# Mutations in a minibinder designed against a peptidase A2 domain-containing protein

Target sequence: MKSYIFHYRKEKTREGEIVYRPVAYIHLKAKDGNWYLFDPYIDSGADLSLFTRSDCSLLGHELKKGREKLIGGVSGGLIRTYIHQVLLKIGETELTTEIAFAEIEEVPRLLGRKSIFNHFQINFDEKELKIHFTPTENITL

Starting binder sequence: ESLKTRELPMEVPKGLTDEEIIELAKERLREMGYEAELLFIEEDGDKKKLNFLVEDNDNGKRKLIVAEIEYIN

The two are predicted to dock like this:
């Protein structure tokens, strides 16, 4: 059974504390035909994947031609985003997904649920600091 | 900005932990002049592939290297 294993990444908070955060190294396909590498946080609480304004430009999309969506942050402010259809690759699994690109730069990159999580069983192993992605197509009843 | 992928067969002894295999791969890559960051491991039955982002120590250029693990006795 094929699976892809990512490690929690050691990071330092602004207060100087060491934390381990679940990231996935994924590729997004630009309109120029090339695949670009990103390291979003894996966020089962996010309905949509979130990327930055400059990521949108790198991938060759005109930001405001996407479908507008306002999302709420923890601080209570609204963030304006624009949704574009993007080809995404995790390991060898290619998926067509929708990504919300923020009009601002200061947002975390998030890998969200829509069009992605239903293609994998995702195991967060906090003890070993690993995340296993198992394509659901490899899980037969 | 599109990174090229290179495949690297790598023989390792049986019985090593994933952490030990990762460190052996990083050492081999270092001997080849690369500093490596592990992106992920692909497992398929007994087959194991380590996906690295590497940086060439001489020119700073980056590429992808997939270490294909072969177990030996």

The target was a peptidase A2 domain-containing protein, or possibly one domain of it. The site lay mainly on β-strands, including target Ser3 to His7, Tyr25 and Asn34 to Leu37, with target Lys2, Gly91 and Glu92 in loops. The second strand of the 73-residue binder paired with target Ser3 and Ile5 through backbone hydrogen bonds, while its helix reached target Lys130. All structures and binding effects described here were computed, and none was measured.

## Trial 1: S2H/L38F

Binder Ser2, in the N-terminal loop, lay against target Asn34, and binder Leu38, on the pairing strand, grazed target His7 and Tyr25. The calculation favored S2H/L38F over the starting design, and it became the running best.

His2 contacted target Tyr36 as well as Asn34, and Phe38 packed against target His7. Both rings probably covered surface that the smaller side chains had left open, although their contributions were not separated.

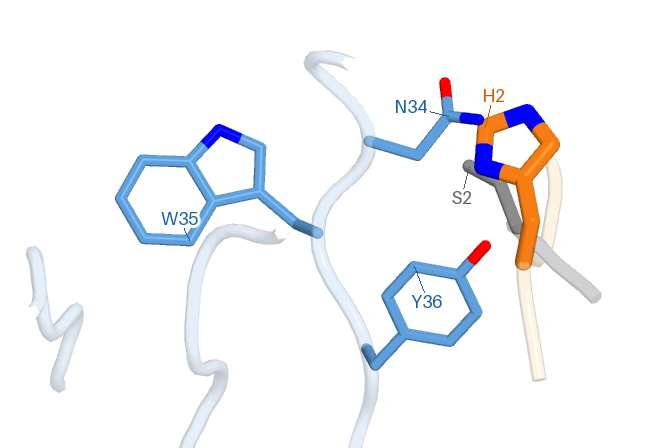
The binder's S2H mutation, with the old side chain in gray, the new one in orange and target Asn34, Trp35 and Tyr36 in blue. Here and below, any dashes link polar atoms that lie close in one sampled model; the text counts only contacts that most of the models share.

## Trial 2: D18N/E19D/E43I

Asp18 and Glu19 of the binder helix each formed a salt bridge with target Lys130. Binder Glu43 paired with the backbone of target Ser3 and rested on target Ile5. Together, the mutations were predicted to stabilize the complex, and all were carried forward in the new running best.

Asp19 kept the salt bridge, whereas Asn18 only brushed target Ile5. Ile43 retained both contacts of the glutamate, and its branched, nonpolar side chain plausibly suited a strand position beside target Ile5. Elsewhere, binder His2 gained a hydrogen bond to the backbone of target Trp35, and binder Phe40 reached target Tyr25. Binder Glu42 gained a hydrogen bond to target Tyr4 but lost its salt bridge with target Lys2, and binder Ile41 stopped packing against target Ile5. No mutation could be credited individually.

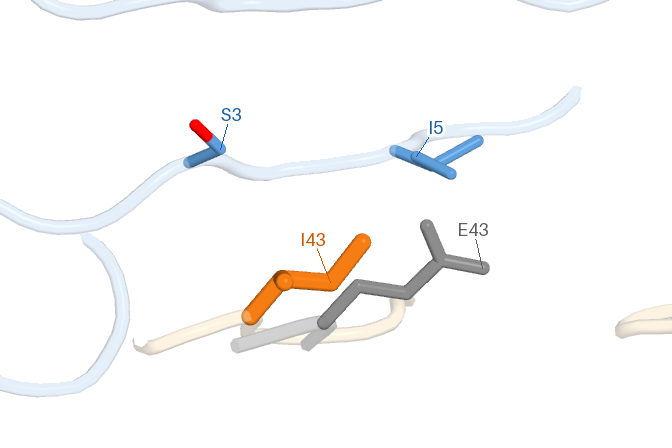
Binder E43I beside target Ser3 and Ile5.

## Trial 3: K26E/L64I

Binder Lys26, in the helix, had no persistent target contact, and binder Leu64, on the fourth strand, skimmed target His27 and Leu37. The variant ranked level with the running best and was not kept.

Glu26 stayed clear of the target, and Ile64 grazed only target His27. Both positions seemed too peripheral for these changes to matter.

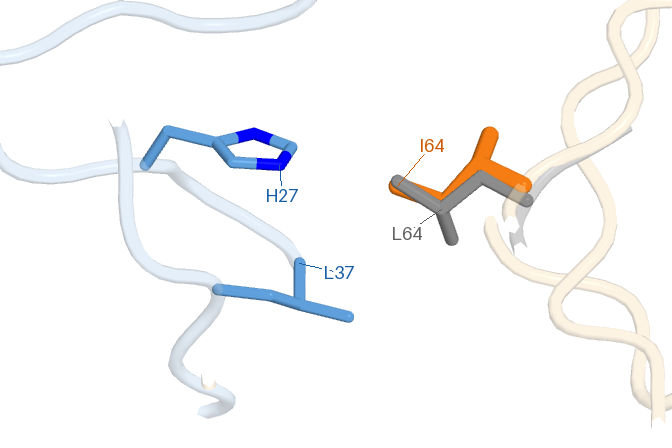
Binder L64I near target His27 and Leu37.

## Trial 4: F40M/I41L/L50V

Binder Phe40 packed against target Tyr4, Phe6, Tyr25 and Gly91. Binder Ile41 paired with the backbone of target Ile5, and binder Leu50 made no lasting target contact. Predicted stability was essentially unchanged, so the running best stood.

Met40 covered the same patch except for target Tyr25, Leu41 added packing against target Ile5, and Val50 remained off the interface. Long, flexible methionine apparently replaced the ring adequately. Binder Glu42 lost its hydrogen bonds to target Tyr4 and the Glu92 backbone without evident cost.

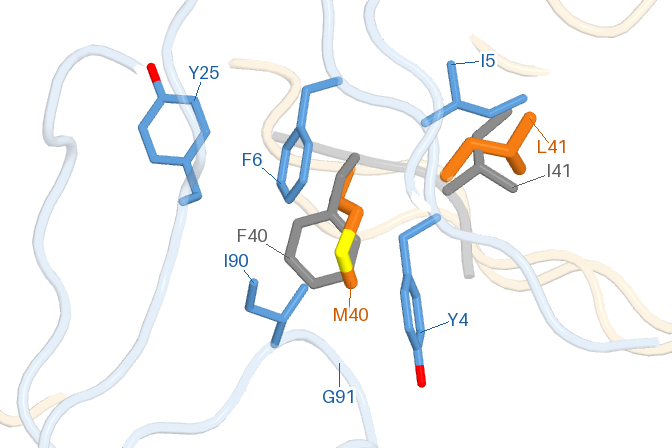
Binder F40M and I41L with target Tyr4, Ile5, Phe6, Tyr25, Ile90 and Gly91.

## Trial 5: E1G/E7Y/E37L

Binder Glu1 made a backbone hydrogen bond with target Leu37, binder Glu37 hydrogen-bonded to target Tyr25, and binder Glu7 had no stable contact. The calculation neither favored nor disfavored the mutations, which were dropped.

Binder Gly1 and Leu37 only brushed target Tyr36 and Tyr25, respectively, and binder Tyr7 made no steady contact. Binder His2 also lost its bond to target Trp35. These outlying hydrogen bonds probably contributed little, since water can satisfy exposed polar groups.

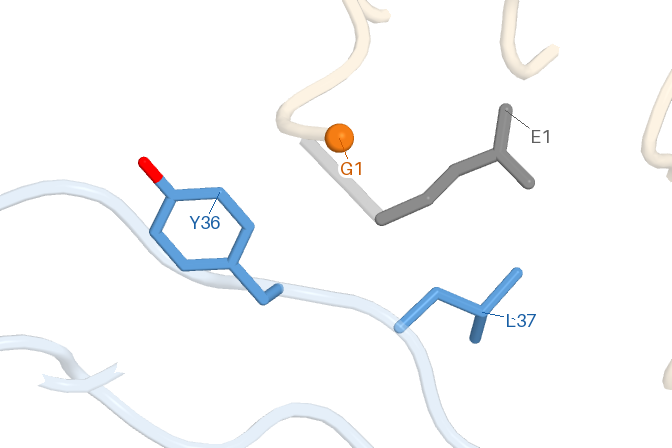
Binder E1G next to target Tyr36 and Leu37.

## Trial 6: I41A/K49H

Binder Ile41 paired with target Ile5, and binder Lys49, on the third strand, formed a salt bridge with target Glu92. The double mutant ranked lower than the running best and was discarded.

Ala41 preserved the backbone pairing, but His49, shorter and mostly uncharged, lost the salt bridge. That may have left the repulsion between binder Glu42 and target Glu92 uncompensated. Alanine's weaker preference for strands could also have contributed.

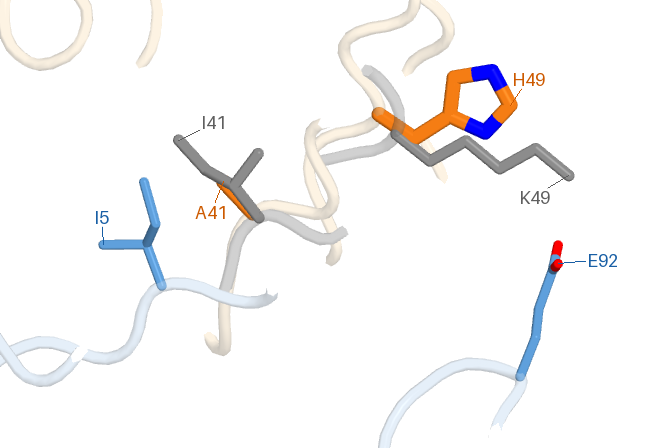
Binder I41A and K49H with target Ile5 and Glu92.

## Trial 7: F40M/N59T

Binder Phe40 occupied the aromatic patch around target Tyr4 and Phe6, while binder Asn59 sat in a loop without steady target contact. The ranking held level, and neither mutation was retained.

Met40 again packed against target Tyr4, Phe6 and Gly91, and Thr59 made no lasting contact. Methionine thus appeared tolerable even without Leu41 beside it.

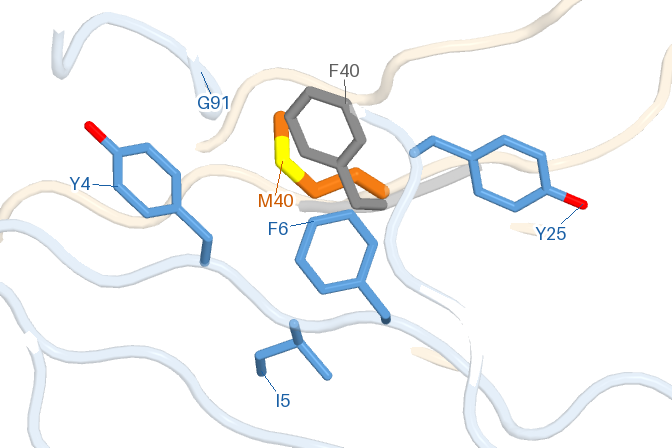
Binder F40M against target Tyr4, Ile5, Phe6, Tyr25 and Gly91.

## Trial 8: E1G/F40M

These mutations replaced binder Glu1, bonded to the backbone of target Leu37, and binder Phe40 on the aromatic patch. No appreciable change in stability was predicted, and the running best remained.

Gly1 had no persistent contact, binder His2 lost its bond to target Trp35, and Met40 packed as in the previous trial. The N-terminal hydrogen bonds again seemed dispensable.

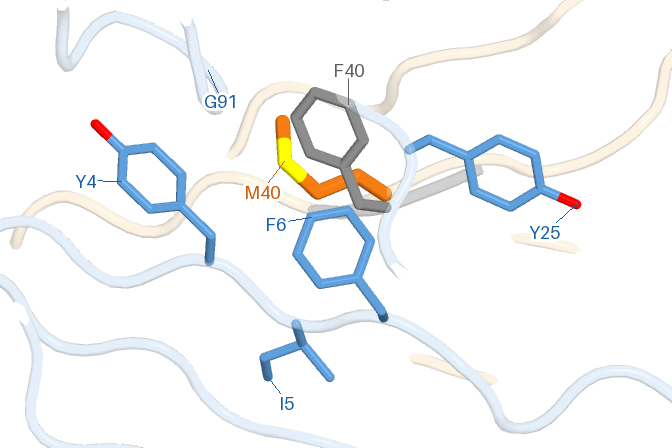
Binder F40M with target Tyr4, Ile5, Phe6, Tyr25 and Gly91 nearby.

## Trial 9: F40M/I41L

Binder Phe40, on the aromatic patch, and Ile41, paired with target Ile5, were mutated without the L50V of trial 4. This pair ranked about equal to the running best and was set aside.

The contacts matched those of trial 4, suggesting that L50V had concealed neither a gain nor a loss.

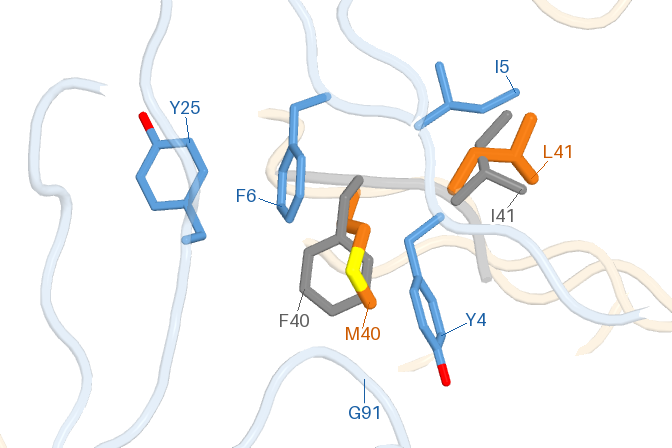
Binder F40M and I41L facing target Tyr4, Ile5, Phe6, Tyr25 and Gly91.

## Trial 10: E1G/L64I

Binder Glu1 bonded to the backbone of target Leu37, which binder Leu64 grazed along with target His27. The calculation was indifferent to the pair, and it was not adopted.

Ile64 brushed target His27, and this time Gly1 kept the backbone bond, which requires no side chain. Gly1 variants therefore fared alike with or without that bond.

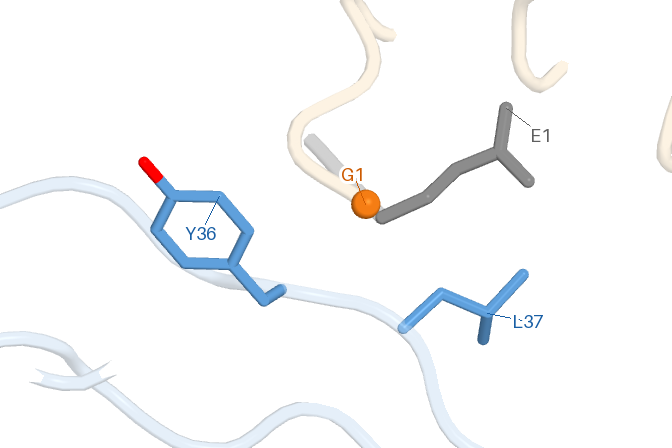
Binder E1G alongside target Tyr36 and Leu37.

## Trial 11: E37L/I41L

On the pairing strand, binder Glu37 hydrogen-bonded to target Tyr25 and binder Ile41 to the backbone of target Ile5. Predicted stability stayed about the same, leaving the running best in place.

Binder Leu37 made only slight contact with target Tyr25, while Leu41 kept the pairing and packed against target Ile5. As in trials 4 and 9, that extra packing came with no net gain.

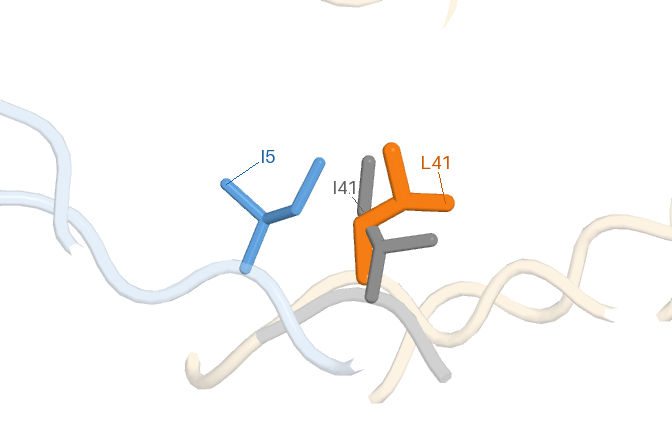
Binder I41L beside target Ile5.

## Trial 12: R30E/D56N

Neither binder Arg30, in the helix, nor binder Asp56, on the third strand, consistently touched the target. The variant ranked alongside the running best and was not carried forward.

The new residues also stayed off the interface, which probably explained why altering their charges mattered little. Binder Glu37 lost its bond to target Tyr25, again without apparent penalty.

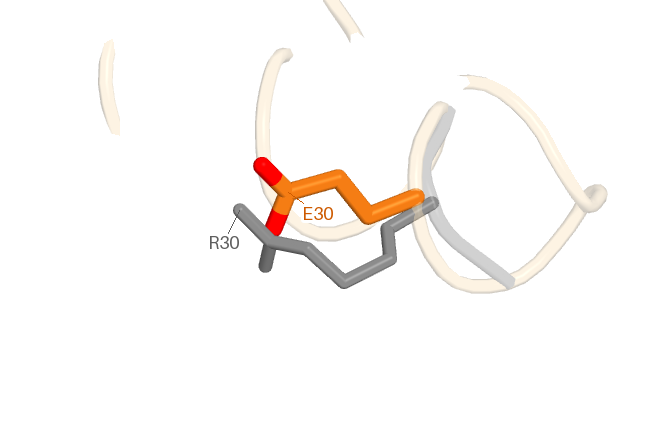
Binder R30E, with no target residue close enough to be drawn.

## Trial 13: F40G/E42Y/D44W

Binder Phe40 filled the aromatic patch, and binder Asp44 lay against target Lys2. Binder Glu42 contacted target Lys2, Tyr4 and Glu92, hydrogen-bonding to the latter two. The calculation strongly disfavored this combination, and it was rejected.

No reliable bound arrangement emerged, so new contacts could not be assigned. Glycine would remove the central packing and loosen the strand, while the bulky aromatics might crowd its end. Any of these changes could have been responsible.

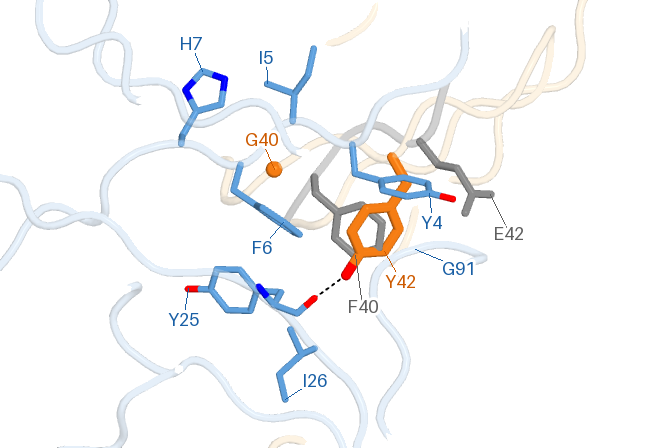
Binder E42Y and F40G with target Tyr4, Ile5, Phe6, His7, Tyr25, Ile26 and Gly91.

## Trial 14: I22L/F38M/F40L

Binder Ile22, in the helix, grazed target His7, against which binder Phe38 packed. Binder Phe40 spanned target Tyr4, Phe6, Tyr25 and Gly91. The mutations were predicted to destabilize the complex and were not kept.

Leu22 and Met38 preserved the contacts with target His7, but Leu40 reached only target Tyr4 and Phe6. Unlike the tolerated methionine, it missed target Gly91. Reduced coverage there, or loss of the ring at binder position 38, may have explained the decline.

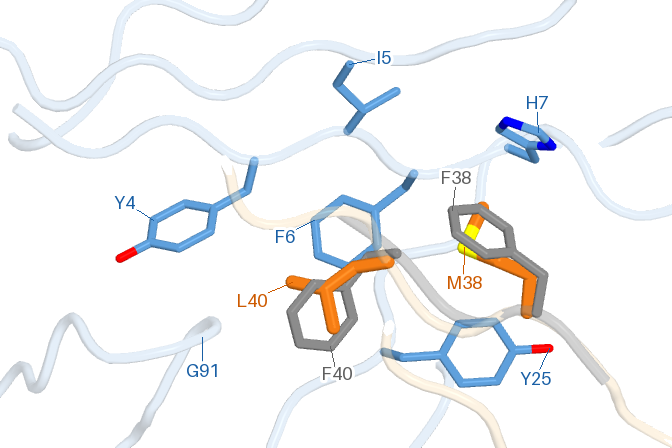
Binder F40L and F38M with target Tyr4, Ile5, Phe6, His7, Tyr25 and Gly91.

## Trial 15: F38L/E55I/I65V

Binder Phe38 packed against target His7, whereas binder Glu55 and Ile65, on the third and fourth strands, had no steady target contact. This variant ranked far lower, and the running best was retained.

Leu38, the starting residue, once more only skimmed target His7 and Tyr25, consistent with a preference for a ring there. Ile55 and Val65 stayed off the interface but might have disturbed the binder's fold, so the loss could not be assigned to F38L alone.

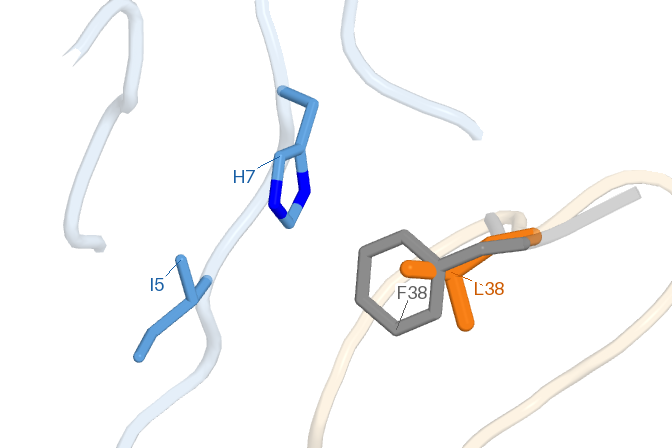
Binder F38L near target Ile5 and His7.

## Trial 16: H2K/E37M/I41F

Binder His2 packed against target Asn34 and Tyr36 and bonded to the Trp35 backbone. Binder Glu37 bonded to target Tyr25, and binder Ile41 paired with target Ile5. A large destabilization was predicted, and the variant was discarded.

Binder Lys2 kept the packing but not the hydrogen bond, Met37 lay against target Tyr25, and Phe41 both paired and packed with target Ile5. The contacts did not explain the drop, since the same hydrogen bonds had been lost harmlessly before. A poorly placed charge at position 2 or excess bulk at position 41 remained possible.

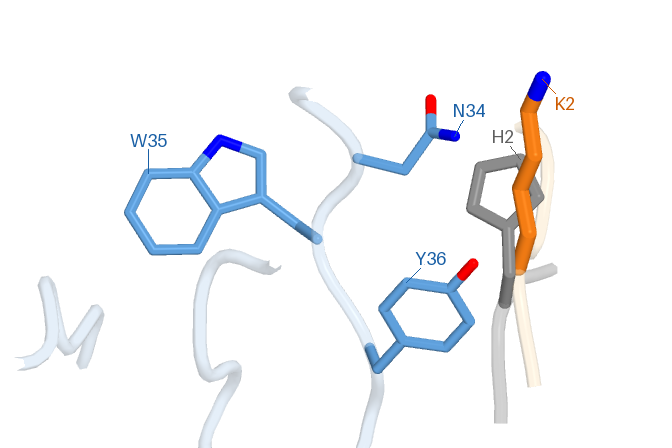
Binder H2K with target Asn34, Trp35 and Tyr36.

## Trial 17: I22T/L39K

Binder Ile22 lightly touched target His7, and binder Leu39 packed against target Tyr25. The pair was heavily disfavored by the calculation and was dropped.

Thr22 lost steady contact with the target, while Lys39 still lay against target Tyr25. Partly burying a charge in place of leucine was probably costly, and the polar threonine may also have weakened the packing of the binder helix.

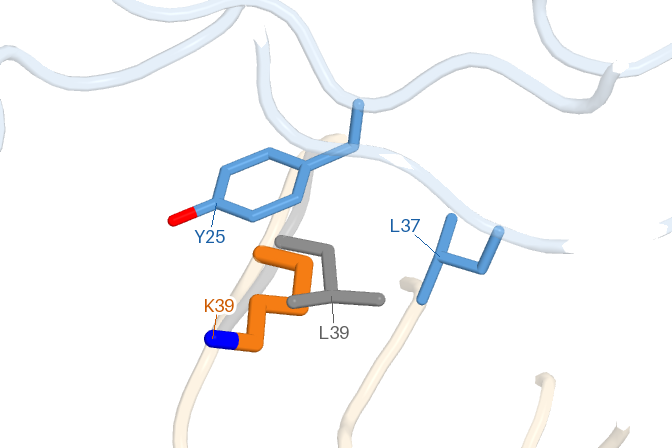
Binder L39K beside target Tyr25 and Leu37.

## Trial 18: L39A/E42D

Binder Leu39 rested on target Tyr25, and binder Glu42 hydrogen-bonded to target Tyr4 and the Glu92 backbone. Shortening both side chains gave a design that ranked lower and was not retained.

Ala39 still touched target Tyr25, now joined by binder Leu53. Asp42 lost the hydrogen bonds and formed a salt bridge with target Lys2, but stayed near the like charge of target Glu92, which binder Asp44 also approached. The binder's N-terminal hydrogen bonds disappeared as well. Less nonpolar bulk at position 39 and added repulsion were both plausible causes.

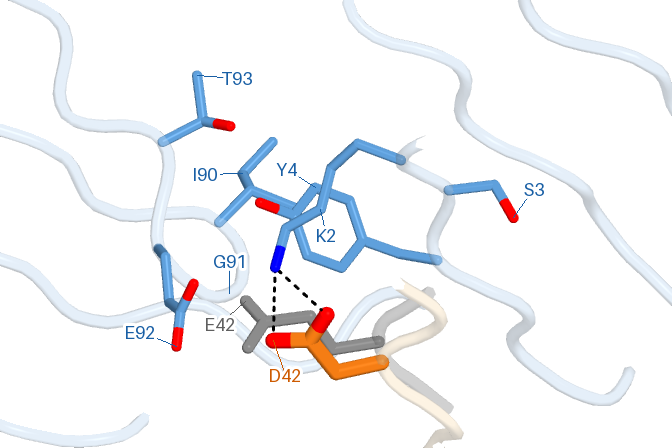
Binder E42D among target Lys2, Ser3, Tyr4, Ile90, Gly91, Glu92 and Thr93.

## Final design and preferences of the target

The best design overall came from trial 2 and carried S2H/D18N/E19D/L38F/E43I. It ranked far higher than the starting design, and its interface was predicted with confidence.

Final binder sequence: EHLKTRELPMEVPKGLTNDEIIELAKERLREMGYEAEFLFIEIDGDKKKLNFLVEDNDNGKRKLIVAEIEYIN

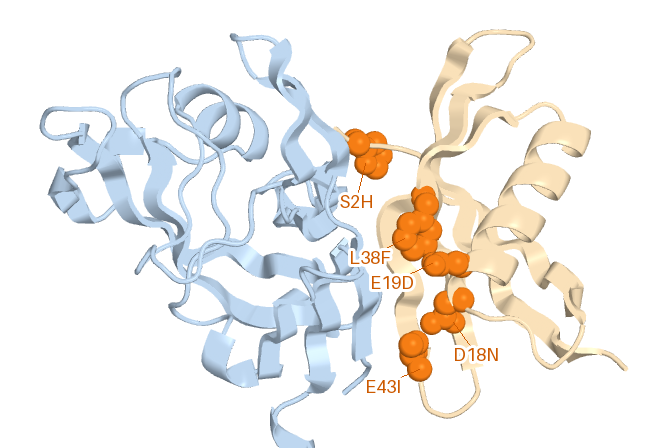
The whole final complex, with the target in pale blue, the binder in pale orange and side chains that differ from the start as orange spheres.

The predictions favored a binder strand paired with target Ser3 and Ile5 through positions 43 and 41, with isoleucine at 43 and isoleucine or leucine at 41. Nonpolar side chains preceded this pairing: Phe38 against target His7, Leu39 against target Tyr25, and phenylalanine or methionine at 40 across target Tyr4, Phe6 and Gly91. At the margins, the favored design placed His2 against target Asn34 and Tyr36, Glu42 against target Tyr4, Asp19 by target Lys130 and Lys49 by target Glu92. The binder's glutamates at 1 and 37 appeared replaceable.

The calculation disfavored variants that removed the ring at binder position 38, shortened or charged 39, put glycine or leucine at 40, or put alanine or phenylalanine at 41. Variants replacing binder His2, Ile22, Glu42 or Lys49 also ranked lower. Because every trial combined mutations, these predicted preferences were firmer for the combinations than for any single residue.